# An antibody Fv against a Planctomycetia regulator of ribonuclease activity B domain-containing protein

The site on this target posed a mixed chemical problem. Its strands presented aromatic and aliphatic side chains among charged ones, along with backbone groups available for hydrogen bonding. A binder had to cover the nonpolar surface while supplying partners for the polar groups it shielded from water. All structures and binding effects described here were model predictions, not experimental findings.

Target sequence: MSHDFPNDENGNVLRSLIERGDLLTEPREINYHFIFPTRSQAVGFIEILTETQWRLELFWYDERQLWQVTVVQHMIPDHSAITDLENRLVDMAHPLDGTADGWGCFAVKP

Starting Fv: VH: EVKLEESGGGLVQPGRSMKLSCVASGFTSSNYLANWVRQSPEKGLEWIAQILTEPNNYETYYSDSVKGRFTISRDDSKSSVYLQMKNLRSEDMGIYYCTWESSSTSNWGQGTSVTVSS VL: DVVMTQTPLSLPVSLGDQASISCRSSQSSLLSRNITNVHWYLQKPGQSPKLLIHRASNLASGVPDRFSGSGSGTDFTLKISRVEAEDLGVYFCSQTLDYPYTFGGGTKLELK

Predicted structure:
Amino acid sequence: MSHDFPNDENGNVLRSLIERGDLLTEPREINYHFIFPTRSQAVGFIEILTETQWRLELFWYDERQLWQVTVVQHMIPDHSAITDLENRLVDMAHPLDGTADGWGCFAVKP
Amino acid sequence: EVKLEESGGGLVQPGRSMKLSCVASGFTSSNYLANWVRQSPEKGLEWIAQILTEPNNYETYYSDSVKGRFTISRDDSKSSVYLQMKNLRSEDMGIYYCTWESSSTSNWGQGTSVTVSS
Amino acid sequence: DVVMTQTPLSLPVSLGDQASISCRSSQSSLLSRNITNVHWYLQKPGQSPKLLIHRASNLASGVPDRFSGSGSGTDFTLKISRVEAEDLGVYFCSQTLDYPYTFGGGTKLELK
């Protein structure tokens, strides 16, 4: 029941965590990555998120020649919660020419 | 092997000018943000200026202490970054490092000494 | 400007000791208050600073795993599980989120 995720990219990541022994019951840090052509666009995204008190990273990704903002959330990895947050973040990034670059976390074994 | 060689430091009188250079090798320096950082006994480590990469239109940023007096520039064909310092003051004395940064790296040269004395 | 405050200023140790160095950032009103763009450097005598830890907890290439970093909000910590002679020197934290970039005042790790 709790392991019957949609057949999408997020569902595939969650199934992979289960295969590694994760029961998906423990919160952990989940990193949501967003990439931007310029620093000012990436800073604009951070400024939208300032009121959330969320933990954010900003760095120049030399291999891709893009700015990356990582949004860090301490949460239980639930498909709908991840997908809804990812979609909200995409909507905020899009006017700044930002795009989602995936999300990830470590597997947690109880 | 990563190598960074700063040059152009020395003794200079107050109010005069000096240009520092830094040559990088052993990595694709044109992909990296470049900075100048100085170190003095009085102020410790102090970031001075940054120049971004070509995709960022080589935008520049300066600390307030040097804005209007110092100019950072780069020449990617020579793997080099420069610091043109004008109207030098005694508080500008120190060891000047070039740095090259990305998400997981911060490469520092060995530094070049700047002494401002009458 | 974001002020980076390090404690202690001097940390005398014996080889093999665990060491812990603290860095506290002032808050920035322009960007996020909960940042991880905090980095740690070691400067050995007569050398330039070398990156040990980037973005709070990520070891730089070639840095031994006896080093670790952690932090949240404005409080950041570097730990050395077992101090070796090559670890002696001055440790600096820095932040690279707000301009100007800023550094802590340093913590000297030295033998008792």

Residues are numbered sequentially along each chain, and those labelled heavy or light belong to the antibody. At the start, the heavy chain surrounded target Trp60, Asp62 and Trp67, while the light chain lay along target Arg55 to Phe59 and reached target Arg39. Each variant was compared with its parent, the best design up to that point.

## Light CDR1 and heavy CDR3

Applied to the starting Fv, light R33W was predicted to be about neutral for binding. Light Arg33 had only grazed target Thr50 and Gln53, whereas the tryptophan rested against both and against target Glu51. These polar neighbours may have offered little reward for a large aromatic ring, and the parent was retained.

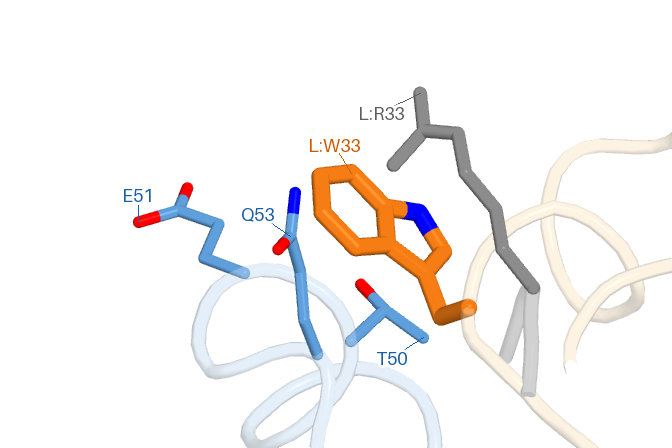
Light R33W is shown beside target Thr50, Glu51 and Gln53, with the old side chain in gray, the new one in orange and target residues in blue. Each close-up shows one of several predicted models, with close polar atoms joined by dashes; only those that persist from model to model count as bonds in the text.

The heavy S102G variant was predicted to bind better and became the parent. Heavy Ser102 had hydrogen-bonded to target Asp62, and glycine kept only marginal contact there and with target Trp60. However, the adjacent heavy Ser103 now bonded to target Asp62 through both its backbone and its hydroxyl, and heavy Asn56 gained contact with target Trp60. Removing a side chain probably gave the loop the room or flexibility to engage the carboxylate more favorably.

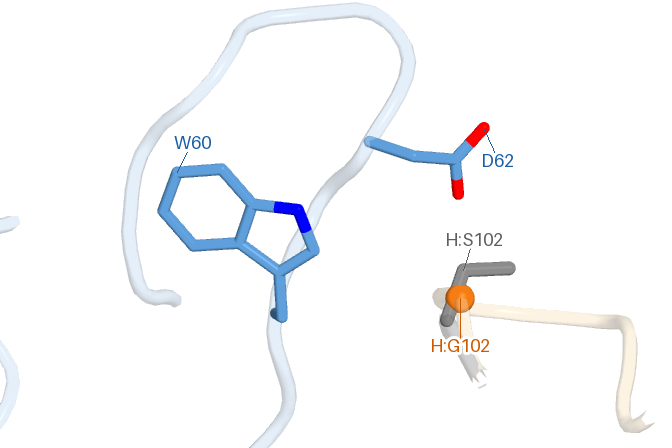
Heavy S102G is shown with target Trp60 and Asp62.

## Around target Trp60 and the strand backbone

For heavy T53I, binding was expected to be far weaker than the parent's. Heavy Thr53 had lain against target Trp60, and with isoleucine the antibody could not be placed reliably on the target. Added bulk or loss of the hydroxyl might have been responsible, but no dependable structure was available to distinguish them.

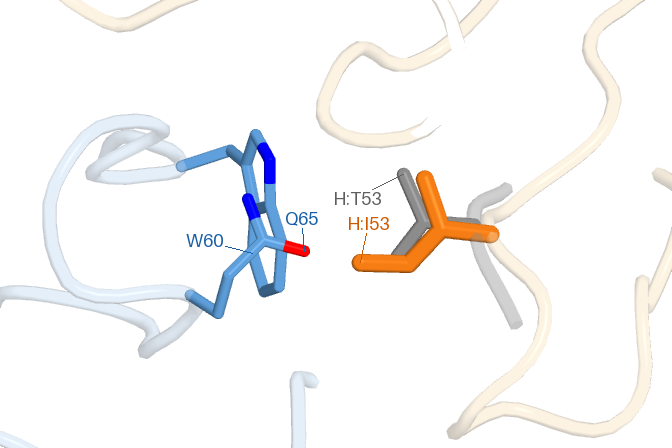
Heavy T53I is overlaid on the parent's pose, near target Trp60 and Gln65.

Introducing heavy N31S/light N37I produced a decline in predicted binding. Heavy Ser31 preserved the backbone hydrogen bonds to target Trp60 and Gln65 but lost the asparagine's packing against the latter. Light Asn37 had bonded to the backbone of target Leu58, which an isoleucine side chain cannot do, and Ile37 only brushed target Glu57 and Leu58. Leaving a backbone group without its partner was a plausible cost, although either mutation could have contributed.

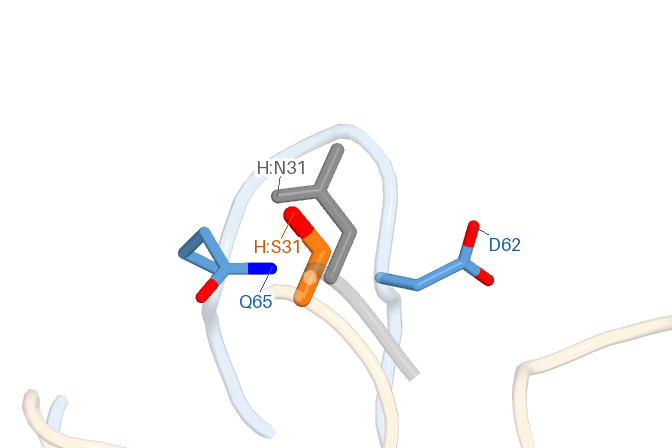
Heavy N31S is shown with target Asp62 and Gln65.

## The CDR3 loops at target Arg39 and Asp62

Set against the parent, the light Y99R variant bound far more weakly in the prediction. Light Tyr99 had rested against target Arg39, and the variant yielded no trustworthy binding arrangement. An aromatic ring can lie favorably along an arginine, whereas a second positive charge would probably have repelled it.

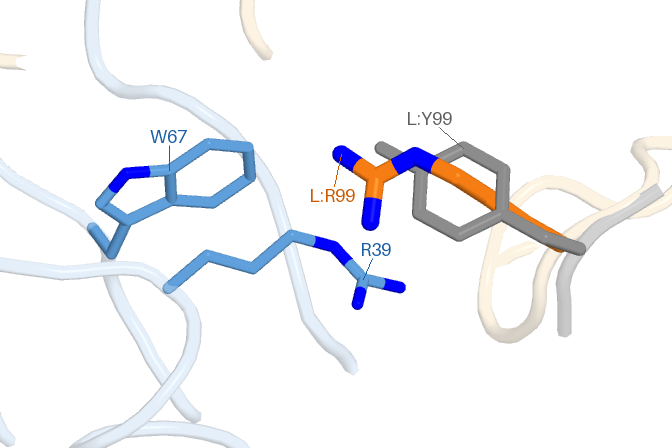
Light Y99R is overlaid on the parent's pose, near target Arg39 and Trp67.

Incorporating heavy S103D reduced predicted affinity. Like the serine, heavy Asp103 contacted target Phe59 and Tyr61 and used its backbone to bond with target Trp60 and Asp62. The hydroxyl's bond to target Asp62, however, gave way to a close approach between negative charges. That exchange likely outweighed a new contact between light Ser72 and target Arg55.

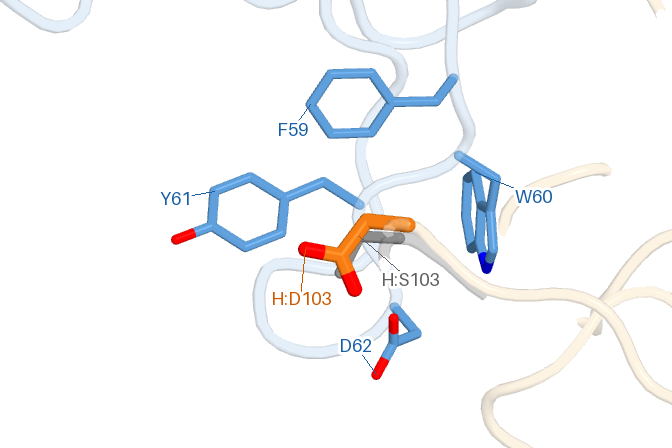
Heavy S103D is shown with target Phe59, Trp60, Tyr61 and Asp62.

Applied to the same parent, light Y99D was predicted to be detrimental to binding. The tyrosine's packing against target Arg39 disappeared, and the aspartate made no persistent contact with the target. Although opposite in charge to the arginine, it formed no salt bridge, perhaps because it was too short to reach.

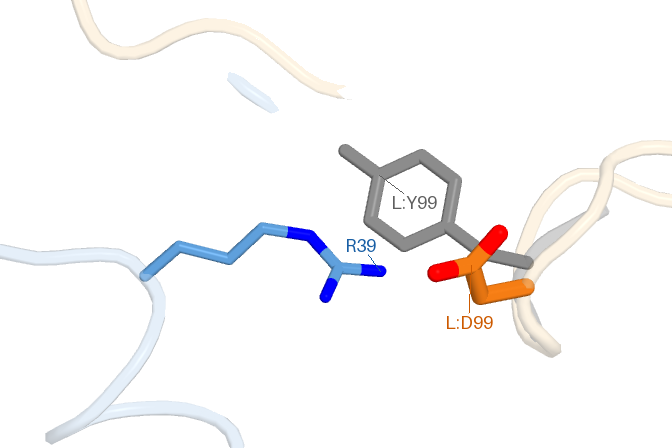
Light Y99D is shown with target Arg39.

The light Y99H variant was computed to bind worse and was dropped. The antibody adopted a different pose, in which light His99 hydrogen-bonded to target Arg55 instead of lying against target Arg39. The smaller, more polar ring apparently could not substitute for tyrosine in the original arrangement.

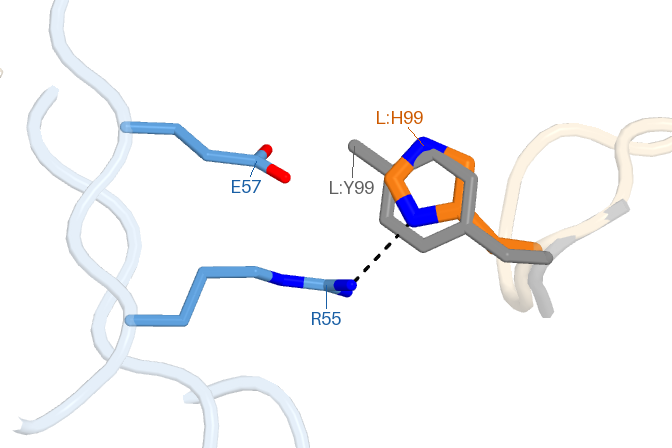
Light Y99H is shown near target Arg55 and Glu57, with the parent overlaid on the variant's pose.

For heavy G102D/light N37D/light Y99W, expected binding was far weaker than the parent's. No reliable complex emerged, so only the old contacts offered clues. Heavy Gly102 had sat near target Asp62, where another acid risked repulsion. Light Asn37 had bonded to the backbone of target Leu58, and aspartate lacks its amide donor. Tryptophan might also have been too large for the place of light Tyr99 against target Arg39. These possibilities could not be separated.

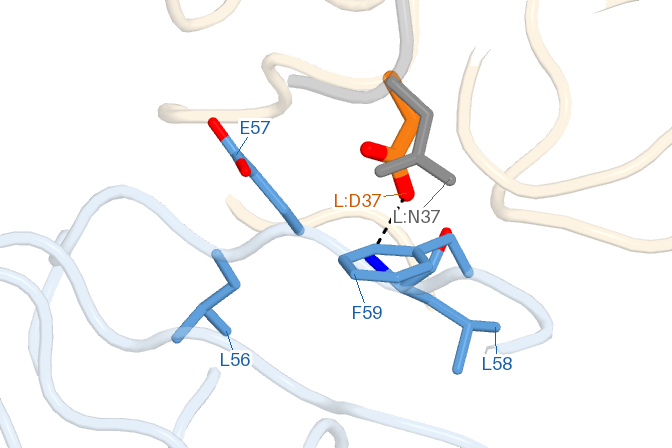
Light N37D is shown with target Leu56, Glu57, Leu58 and Phe59.

## Heavy CDR2 and the light-chain strand contacts

Introducing heavy T53V/N56V brought a large decline in modelled binding. Both original residues had contacted target Trp60, and heavy Asn56 had hydrogen-bonded to target Trp67. In the variant the pose changed, and both valines lay against target Leu58. Because valine resembles threonine in shape and neither new side chain could form hydrogen bonds, the result suggested that polar groups helped position this loop, even beside tryptophans.

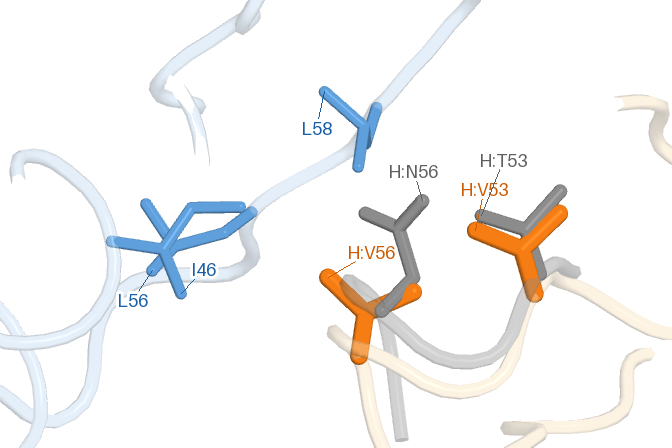
Heavy T53V/N56V is shown near target Ile46, Leu56 and Leu58, with the parent overlaid on the variant's pose.

Compared with the parent, heavy N56D/light N58K was predicted to bind more tightly, and both mutations were carried forward. Heavy Asp56 kept the hydrogen bond to target Trp67 and exchanged contact with target Trp60 for contact with target Thr38 and a bond to the backbone of target Arg39. Nearby, heavy Leu52 reached target Arg39, and heavy Pro55 settled against target Trp60.

Carboxylates are good acceptors for backbone amides at the start of a helix, which may explain why aspartate suited this location. Light residue 58 had no stable target contact as either asparagine or lysine. The contacts therefore pointed toward the heavy mutation, but it was not tested alone.

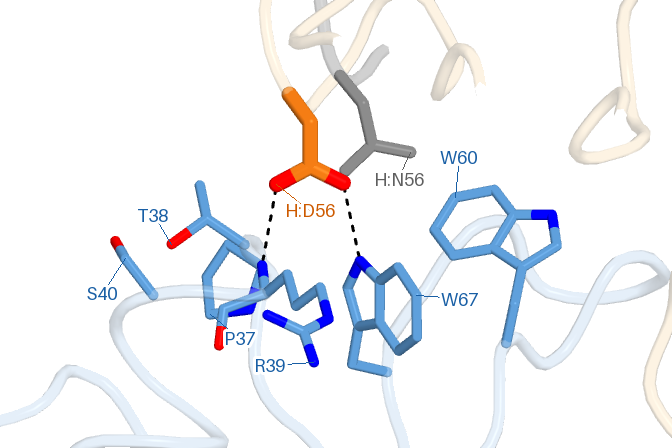
Heavy N56D is shown with target Pro37 to Ser40, Trp60 and Trp67.

Incorporating heavy E101L/light T36S lowered computed affinity. Light Thr36 had only skimmed target Leu56 and Glu57, whereas serine hydrogen-bonded to target Arg55 and paired backbones with target Leu56. Light Asn34 and Ile35 also gained contacts with that leucine.

On the other chain, heavy Leu101 lost the glutamate's faint contact with target Trp60. Heavy Tyr32 lost its bond to target Asp62, and heavy Leu52 and Ser103 no longer lay against target Trp67 and Phe59, respectively. Losses on the heavy side seemed to outweigh gains on the light side, although neither mutation was isolated.

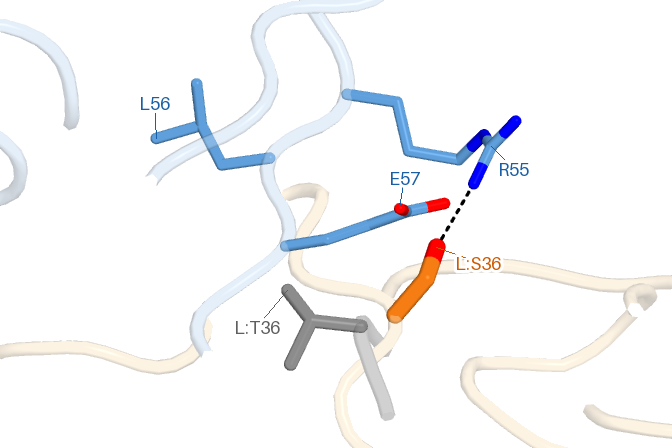
Light T36S is shown with target Arg55, Leu56 and Glu57.

Applied together, heavy L52W/heavy P55F/light N37F were predicted to be severely detrimental. In the parent, heavy Leu52 had contacted target Arg39 and Trp67, heavy Pro55 had met target Trp60, and light Asn37 had bonded to the backbone of target Leu58. The variant had no credible placement. The large rings may have crowded these positions, and phenylalanine removed both the proline's constraint on its loop and the asparagine's amide.

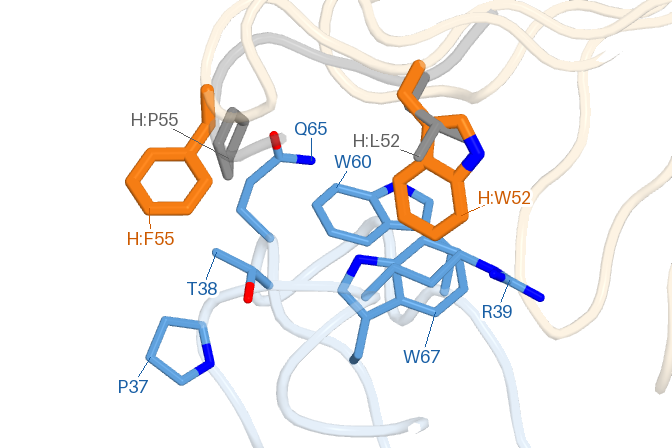
Heavy L52W/P55F is overlaid on the parent's pose, near target residues including Arg39, Trp60 and Trp67.

## The CDR1 loops

The heavy Y32H/T53Y variant was predicted to bind far worse and was set aside. Heavy His32 still touched target Asp62 but lacked the tyrosine's hydrogen bond, and heavy Tyr53 met target Gln65 instead of Trp60. Heavy Leu52 and Pro55 lost their contacts with target Trp67 and Trp60, respectively. Heavy Asn31 traded its backbone bond to target Gln65 for contacts with target Asp62, and light Ile35 gained contact with target Leu56. One reading was that the bulky tyrosine displaced heavy CDR2 from the tryptophans, though the histidine could also have contributed.

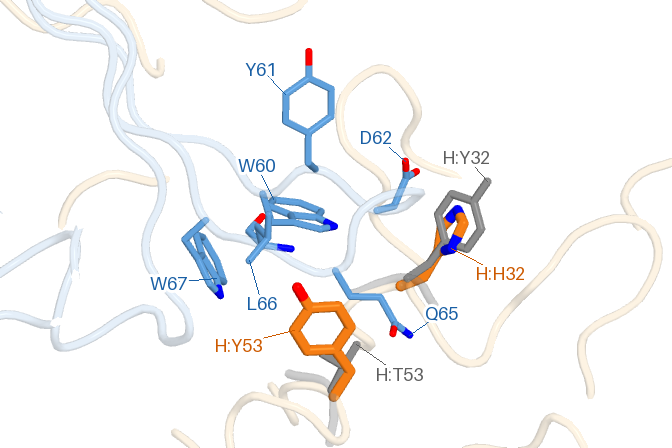
Heavy Y32H/T53Y is shown with target residues including Trp60, Asp62, Gln65 and Trp67.

For heavy T28K/light T36N/light D98V, binding was expected to be stronger than the parent's, and all three mutations were kept. Where threonine had made only glancing contact, light Asn36 packed against and hydrogen-bonded to target Arg55 and Glu57. Both it and light Asn34 formed backbone bonds with target Leu56, and light Leu30 reached target Glu47.

An amide can both accept and donate hydrogen bonds, which plausibly suited neighbouring residues of opposite charge. Heavy position 28 and light position 98 made no lasting target contact before or after mutation. Both changes nevertheless made the antibody more positive, so a longer-range contribution could not be excluded.

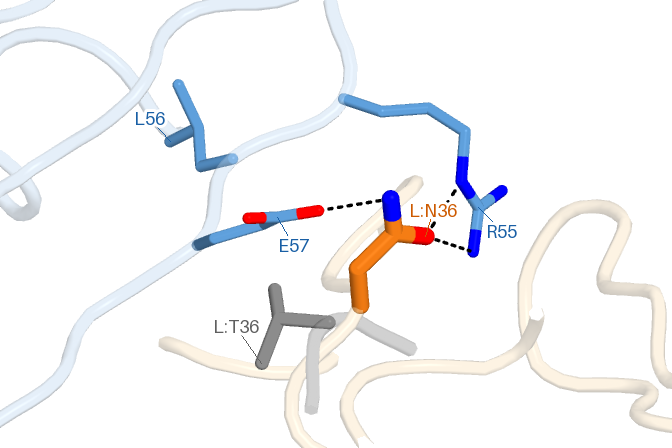
Light T36N is shown with target Arg55, Leu56 and Glu57.

## The whole interface

The best design combined heavy T28K/N56D/S102G with light T36N/N58K/D98V. It was predicted to bind far better than the starting Fv, and its interface was modelled with confidence. In this complex, light Lys58 also formed a salt bridge with target Glu57, as did light Arg55.

Final Fv: VH: EVKLEESGGGLVQPGRSMKLSCVASGFKSSNYLANWVRQSPEKGLEWIAQILTEPDNYETYYSDSVKGRFTISRDDSKSSVYLQMKNLRSEDMGIYYCTWEGSSTSNWGQGTSVTVSS VL: DVVMTQTPLSLPVSLGDQASISCRSSQSSLLSRNINNVHWYLQKPGQSPKLLIHRASKLASGVPDRFSGSGSGTDFTLKISRVEAEDLGVYFCSQTLVYPYTFGGGTKLELK

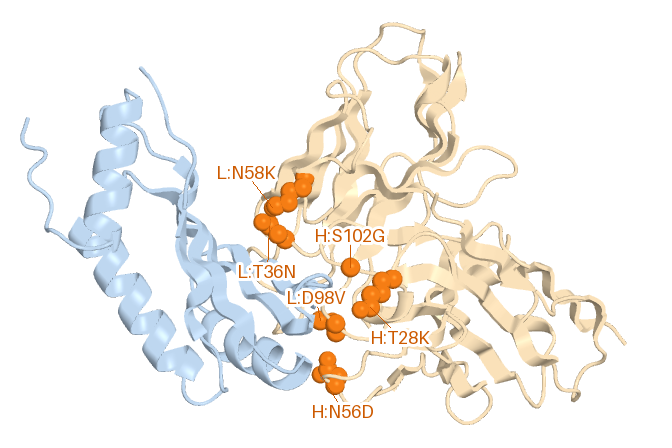
The final complex is shown with the target in pale blue, the antibody in pale orange and side chains that differ from the start as orange spheres.

On the heavy chain, the predictions favored modest side chains around target Trp60 and Trp67: Leu33, Leu52, Thr53 and Pro55 for packing, and Asp56 as a hydrogen-bond acceptor. At target Asp62, they favored neutral hydroxyl donors, heavy Tyr32 and Ser103, with glycine at heavy position 102.

On the light chain, the favored design lined the target strand with the amides of Asn34, Asn36 and Asn37 and placed positive side chains near target Glu57. Against target Arg39, light Tyr99 was preferred to every replacement tried.

The predictions argued against an acid next to target Asp62 and against replacing heavy Thr53 with a more hydrophobic residue. Large aromatics in heavy CDR2 and loss of the light Asn37 amide were also disfavored, although that evidence came only from combined mutations.